# Substitutions in a minibinder against a Rhizobium DUF2508 family protein

The target is a DUF2508 family protein from an unclassified Rhizobium, and the sequence used may be a single domain of it. Its binding site is mostly helical, with several arginines lying between an aromatic patch at one end and a short loop at the other.

Target sequence: MNDRSQQAFRPIKRTKNQRSQKKDLRFAETRVDKITQQLACQMAVIGEHRVNCFSAQSDNALLARIYDRRRRAMDYLLRIQAFR

Starting design, a 94-residue minibinder: MSKTIKIIKKLKKILKKIKKLLKKALENAENEEEEEEIEEIIKEVIKQLKKYIKLVKKAKASPQEKHEVINDLIILINDYDDLIFENHERKFDQ

Modelled complex:
Amino acid sequence: MNDRSQQAFRPIKRTKNQRSQKKDLRFAETRVDKITQQLACQMAVIGEHRVNCFSAQSDNALLARIYDRRRRAMDYLLRIQAFR
Amino acid sequence: MSKTIKIIKKLKKILKKIKKLLKKALENAENEEEEEEIEEIIKEVIKQLKKYIKLVKKAKASPQEKHEVINDLIILINDYDDLIFENHERKFDQ
Repeated sequence: MNDRSQQAFRPIKRTKNQRSQKKDLRFAETRVDKITQQLACQMAVIGEHRVNCFSAQSDNALLARIYDRRRRAMDYLLRIQAFR
Repeated sequence: MSKTIKIIKKLKKILKKIKKLLKKALENAENEEEEEEIEEIIKEVIKQLKKYIKLVKKAKASPQEKHEVINDLIILINDYDDLIFENHERKFDQ
């Protein structure tokens, strides 16, 4: 219940209504969940392909990219949650 | 190299160029209706890219070649999906 006191530190130029803010929150939450699932899937793929050693560099590059995508999505979610 | 894989590699190059155009279109959209139309185009491209992954899995090519192309397609899917995310970031910061 104390999250509203934090609005004093938010950019004032946000003019979105409450319905738009809920849409942004749902988008951000869904995106973090989706990318977290992608991360888990890629880790499983890497485990299966260790026997073959095929494309280990490509798999690791994709994994690193997915980690970065999740971090950026988490940062966005936190910014939206703090704005509320 | 499989004919299917050669075609998909060419389509990948074209879709990388189209991605840049869609990014500019999102940045220049004048209203929410235009943004939604462009985002729907992006989602359709992602759907087609997922179909391309299925085609690569069925292609007669080495497992290593298929795996590398599939990873490239996943990267491109993520790049397209990131356009939608970046547009949300841009609007939130405005």

The binder meets the target through its third helix. All structures and binding outcomes described here are computed rather than measured. Each variant is made from, and compared with, the best design so far, called the template.

## N78D/F85E

The predicted effect of N78D/F85E is strongly detrimental. Binder F85 lies against target F27, R31, R72, A73 and Y76; glutamate gives up the last three while forming salt bridges to R31 and R69. Binder D78 trades hydrogen bonds to target Q38 and R69 for an R69 salt bridge. The added charge pairs apparently cannot replace what is lost, though neither substitution is tested alone.

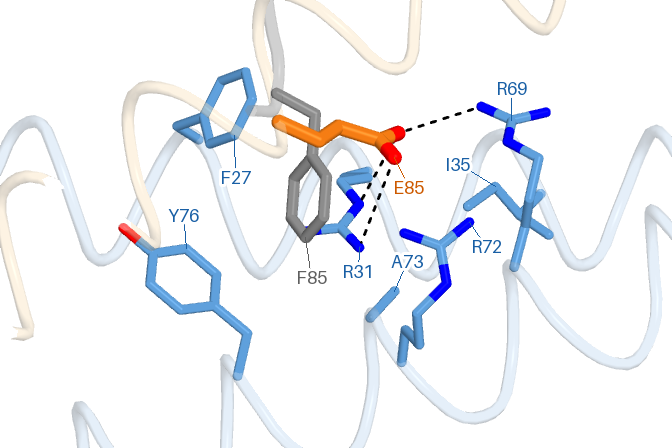
F85E, with the old side chain gray, the new one orange, and target residues including F27, R31, R69 and Y76 blue. Dashes in these pictures mark polar contacts in a single prediction; a bond that most other predictions lack is treated as absent in the text.

## I74K/E89Q

I74K/E89Q pushes predicted binding downward. Binder K74 still touches target L62, but brings a charge beside that hydrophobic side chain. Binder Q89 stays against target Y76 and loses the salt bridge to R72. Either change could be responsible.

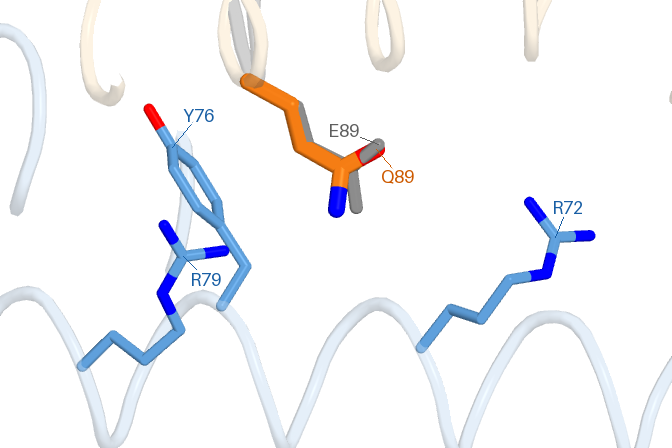
E89Q in the double variant, with target R72, Y76 and R79.

## E89Q

Predicted affinity following E89Q alone is maintained, and the template is unchanged. Binder position 89 again loses its salt bridge to target R72, which pairs with binder D82 instead. This tolerance points to I74K as the likely liability in the preceding variant.

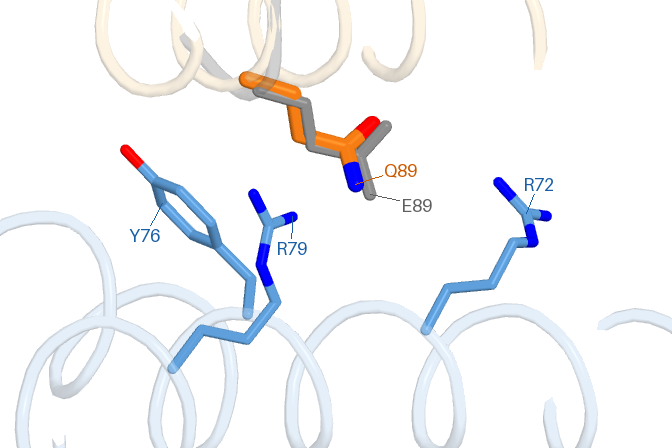
E89Q beside target R72, Y76 and R79.

## E89Q/F92Q

With E89Q/F92Q in place, the binder is expected to bind much as the template does. Binder Q92 keeps the phenylalanine's contacts with target Y76 and I80 but not R79 and F83, and binder H88 loses contact with target Y76. An aromatic ring at this end of the helix seems dispensable.

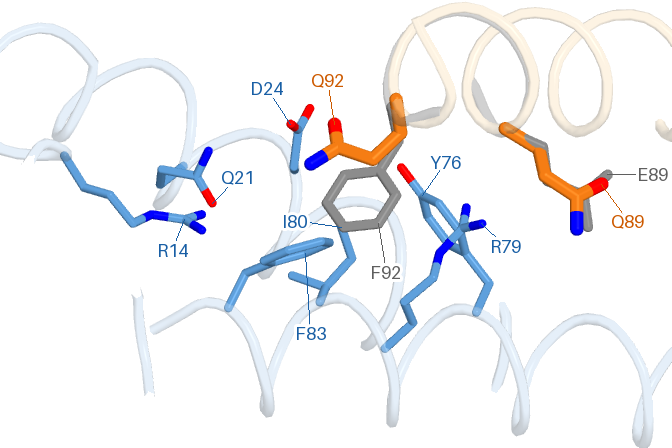
F92Q and E89Q near target Y76, R79, I80 and F83.

## I75Y/H88R

With I75Y/H88R, the binder is predicted to outbind the template, and both substitutions are carried forward. Binder Y75 rests on target R65, as the isoleucine does, while binder R88 keeps target F27 but loses packing and a backbone hydrogen bond with Y76. Binder D82 gains a salt bridge to target R65 and packing against R69. Each substitution pairs an aromatic ring with an arginine, which may allow cation–π attraction, but their contributions cannot be separated.

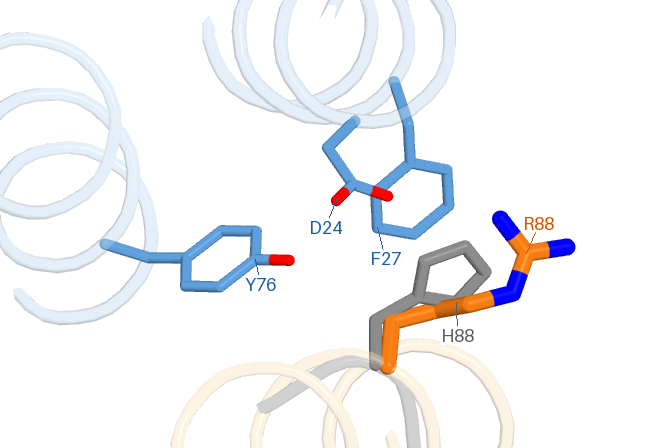
H88R with target D24, F27 and Y76.

## Q64I

The Q64I variant is predicted to bind the target worse. Both side chains lie against target F54, and binder H67 gains a contact with that ring, so the contacts do not explain the decline.

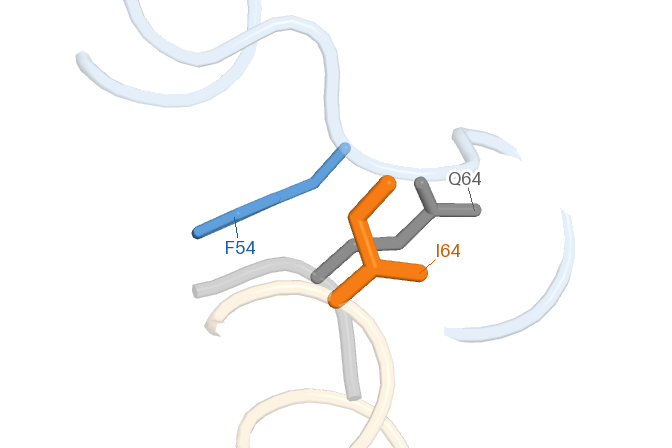
Q64I next to target F54.

## H67M

The computed verdict on H67M is beneficial, and the variant becomes the template. Binder H67 hydrogen-bonds to target H49 and D59, whereas methionine nestles against H49 and the loop residues F54 and A56. Binder N71 also gains contact with target L62. Nonpolar packing appears to suit this corner better than the histidine's hydrogen bonds.

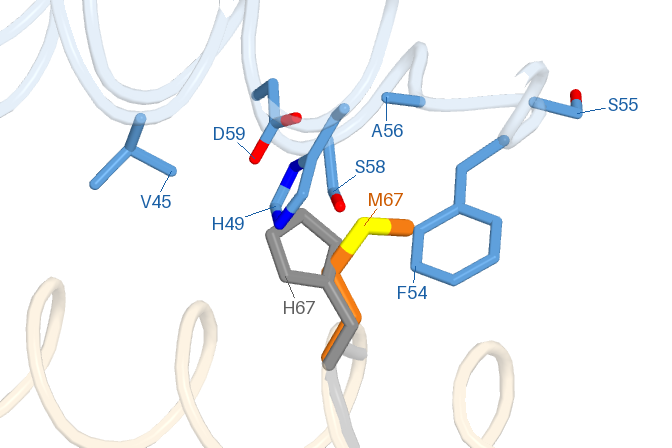
H67M among target H49, F54, A56 and D59.

## D82Q

D82Q drives predicted binding sharply downward. In the template, binder D82 forms salt bridges with target R31, R65 and R69. The variant cannot be placed reliably on the target, so its contacts are unknown. A longer, neutral side chain probably leaves this arginine cluster without its central counter-charge.

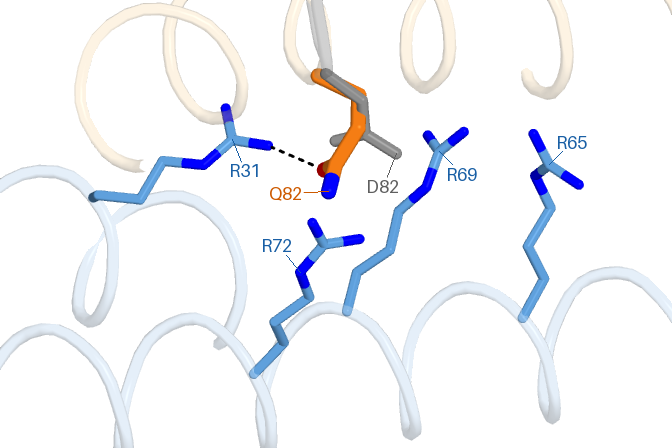
D82Q with target R31, R65, R69 and R72.

## D81E/E89V

Modelled affinity after D81E/E89V holds level, and neither substitution is adopted here. Binder E81 keeps the salt bridge to target R69 but not to R31. Binder V89 exchanges the template's salt bridges to target R72 and R79 for contact with Y76. These changes may be individually small or may offset each other.

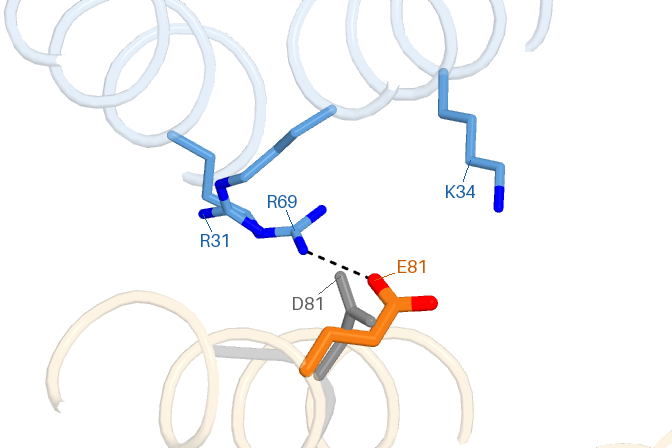
D81E near target R31, K34 and R69.

## D82N/E86N

With D82N/E86N in place, the binder is expected to bind far worse, and no reliable bound arrangement emerges. The amides remove the charges that pair binder D82 with target R31, R65 and R69, and binder E86 with target R72. Asparagine is close to aspartate in size, so this result and D82Q together suggest that charge matters at position 82, although E86N may contribute.

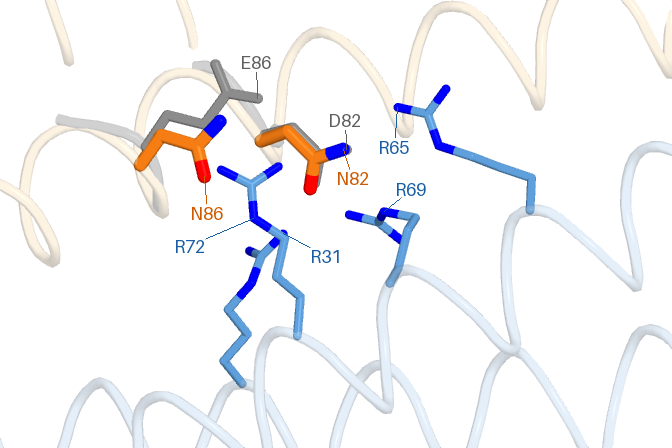
D82N and E86N laid onto the template's pose, with target R31, R65, R69 and R72.

## E68Y/R88Y

With E68Y/R88Y, the binder appears to match the template in predicted binding. Binder Y68 replaces a hydrogen bond to target S58 with packing, while binder N71 stops packing there. Binder Y88 reaches target D24 and Y76 as well as F27. The broader contact brings no net gain, and the template stands.

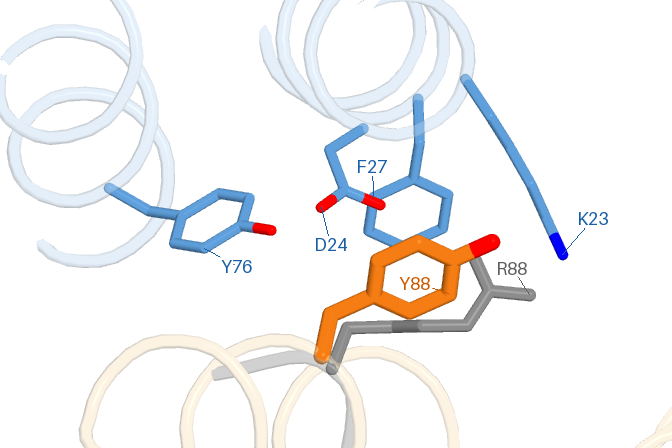
R88Y beside target K23, D24, F27 and Y76.

## D79N

The D79N variant is predicted to bind about as well as the template and is not retained. The salt bridge to target R65 becomes a hydrogen bond. A neutral partner may suffice because binder D82 also pairs with that arginine.

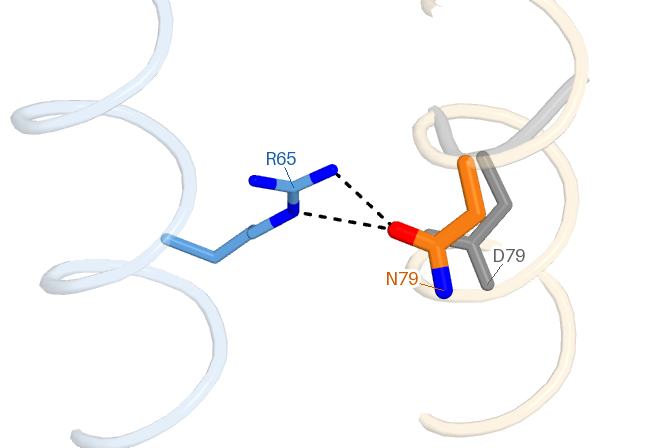
D79N next to target R65.

## E86K/E89K

E86K/E89K is computed to be severely detrimental, leaving no dependable model of the complex. In the template, both binder glutamates pair with target R72, and E89 also pairs with target R79. Lysines presumably turn that attraction into repulsion.

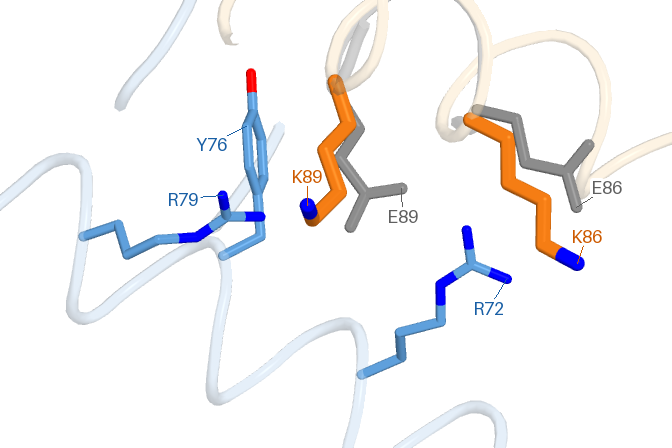
E89K and E86K laid onto the template's pose, with target R72, Y76 and R79.

## M67I/E89V

M67I/E89V moves predicted binding upward, and both substitutions enter the template. Binder I67 keeps target H49 and F54 but loses A56, while binder V89 again trades its salt bridges for target Y76. The neutral result for D81E/E89V hints that the more rigid isoleucine helps, but neither substitution is isolated.

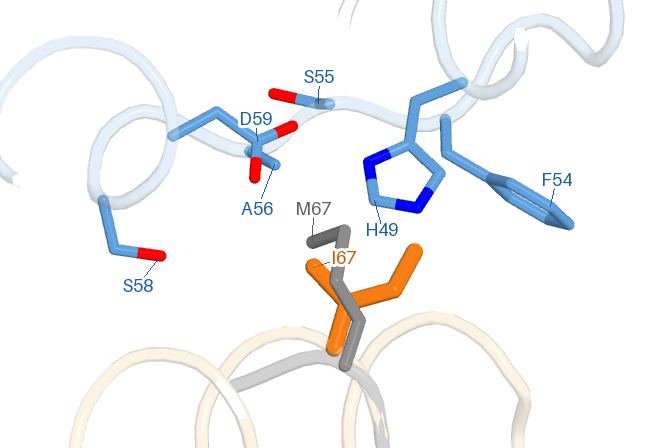
M67I among target H49, F54, A56 and their neighbours.

## F85Y/R88W

Predicted affinity following F85Y/R88W decreases. Binder Y85 gains contact with target F27 and replaces packing on R72 with a hydrogen bond to its backbone. Binder W88 spreads from target F27 onto K23 and D24. The added contacts do not account for the loss; burial of a hydroxyl or the bulk of tryptophan could be unfavourable.

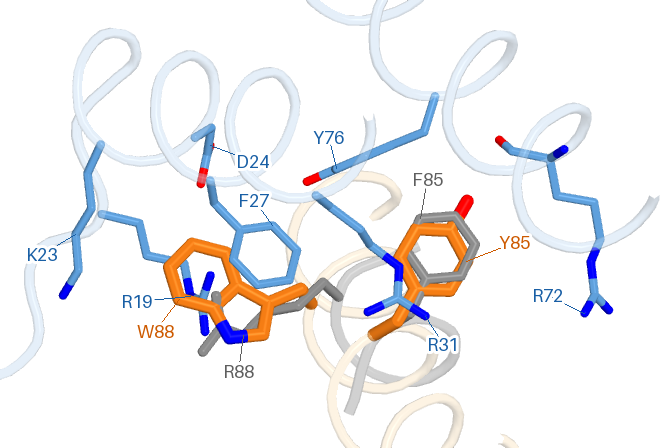
F85Y and R88W with target K23, D24, F27, R31, R72 and Y76.

## E37A/E68D

With E37A/E68D in place, expected binding is about the same, and the template stands. Binder position 37, in the second helix, has no consistent target contact as either residue. Binder D68 preserves the hydrogen bond to target S58 despite its shorter reach.

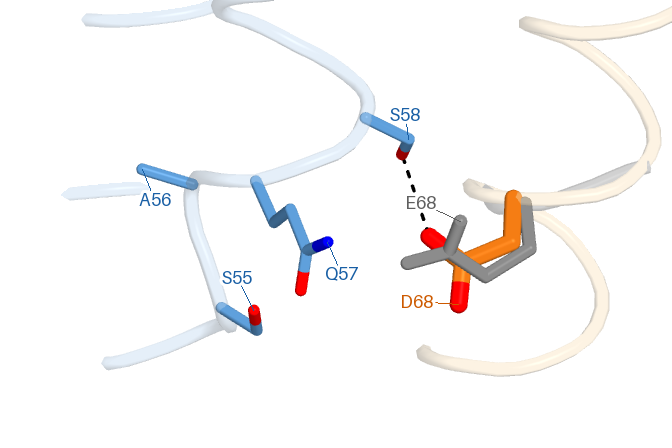
E68D near target S55, A56, Q57 and S58.

## E86D

With E86D, the binder is predicted to match the template, and the substitution is not kept. Binder E86 only grazes target R72 in this template, whereas aspartate forms a salt bridge with it. The cost of desolvating the two charges may cancel the benefit.

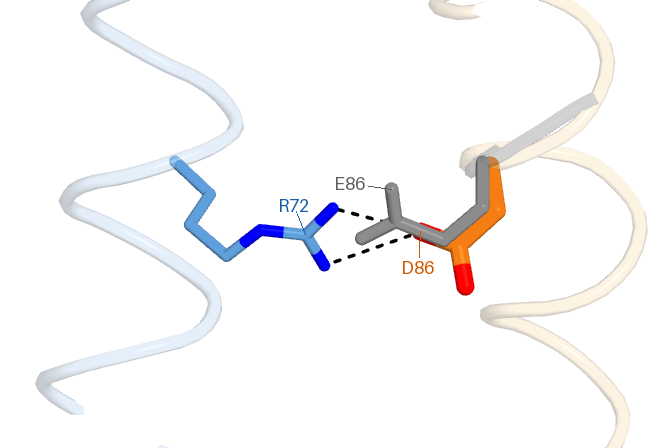
E86D next to target R72.

## The final design and what the predictions favour

The best design is the M67I/E89V variant, which carries H67I/I75Y/H88R/E89V relative to the start. It is predicted to bind far better than the starting design, with a confidently modelled interface.

Final sequence: MSKTIKIIKKLKKILKKIKKLLKKALENAENEEEEEEIEEIIKEVIKQLKKYIKLVKKAKASPQEKIEVINDLIYLINDYDDLIFENRVRKFDQ

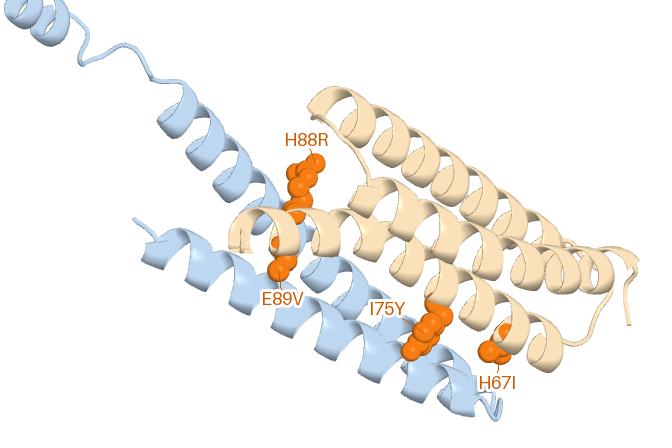
The final complex, with the target pale blue, the binder pale orange, and side chains that differ from the start as orange spheres.

The predictions favour a helix with an acidic centre and nonpolar packing on either side. The clearest requirement is binder D82, facing target R31, R65 and R69. Nearby, they favour keeping binder N78 for hydrogen bonds to target Q38 and R69, and binder F85 against target R31, R72, A73 and Y76, although both are tested only in paired substitutions.

Toward the target loop, the favoured binder residues are methionine or isoleucine at 67, against target H49 and F54, glutamine rather than isoleucine at 64, and isoleucine rather than lysine at 74. Binder Y75 and R88 help as a pair, and V89 against target Y76 helps in combination with I67. Binder positions 68, 79, 81 and 92 tolerate the replacements tried.

The main changes to avoid are neutralising binder D82, placing lysines at 86 and 89 together, and replacing both N78 and F85 with acids. Although the site is rich in arginine, extra salt bridges do not by themselves improve predicted binding.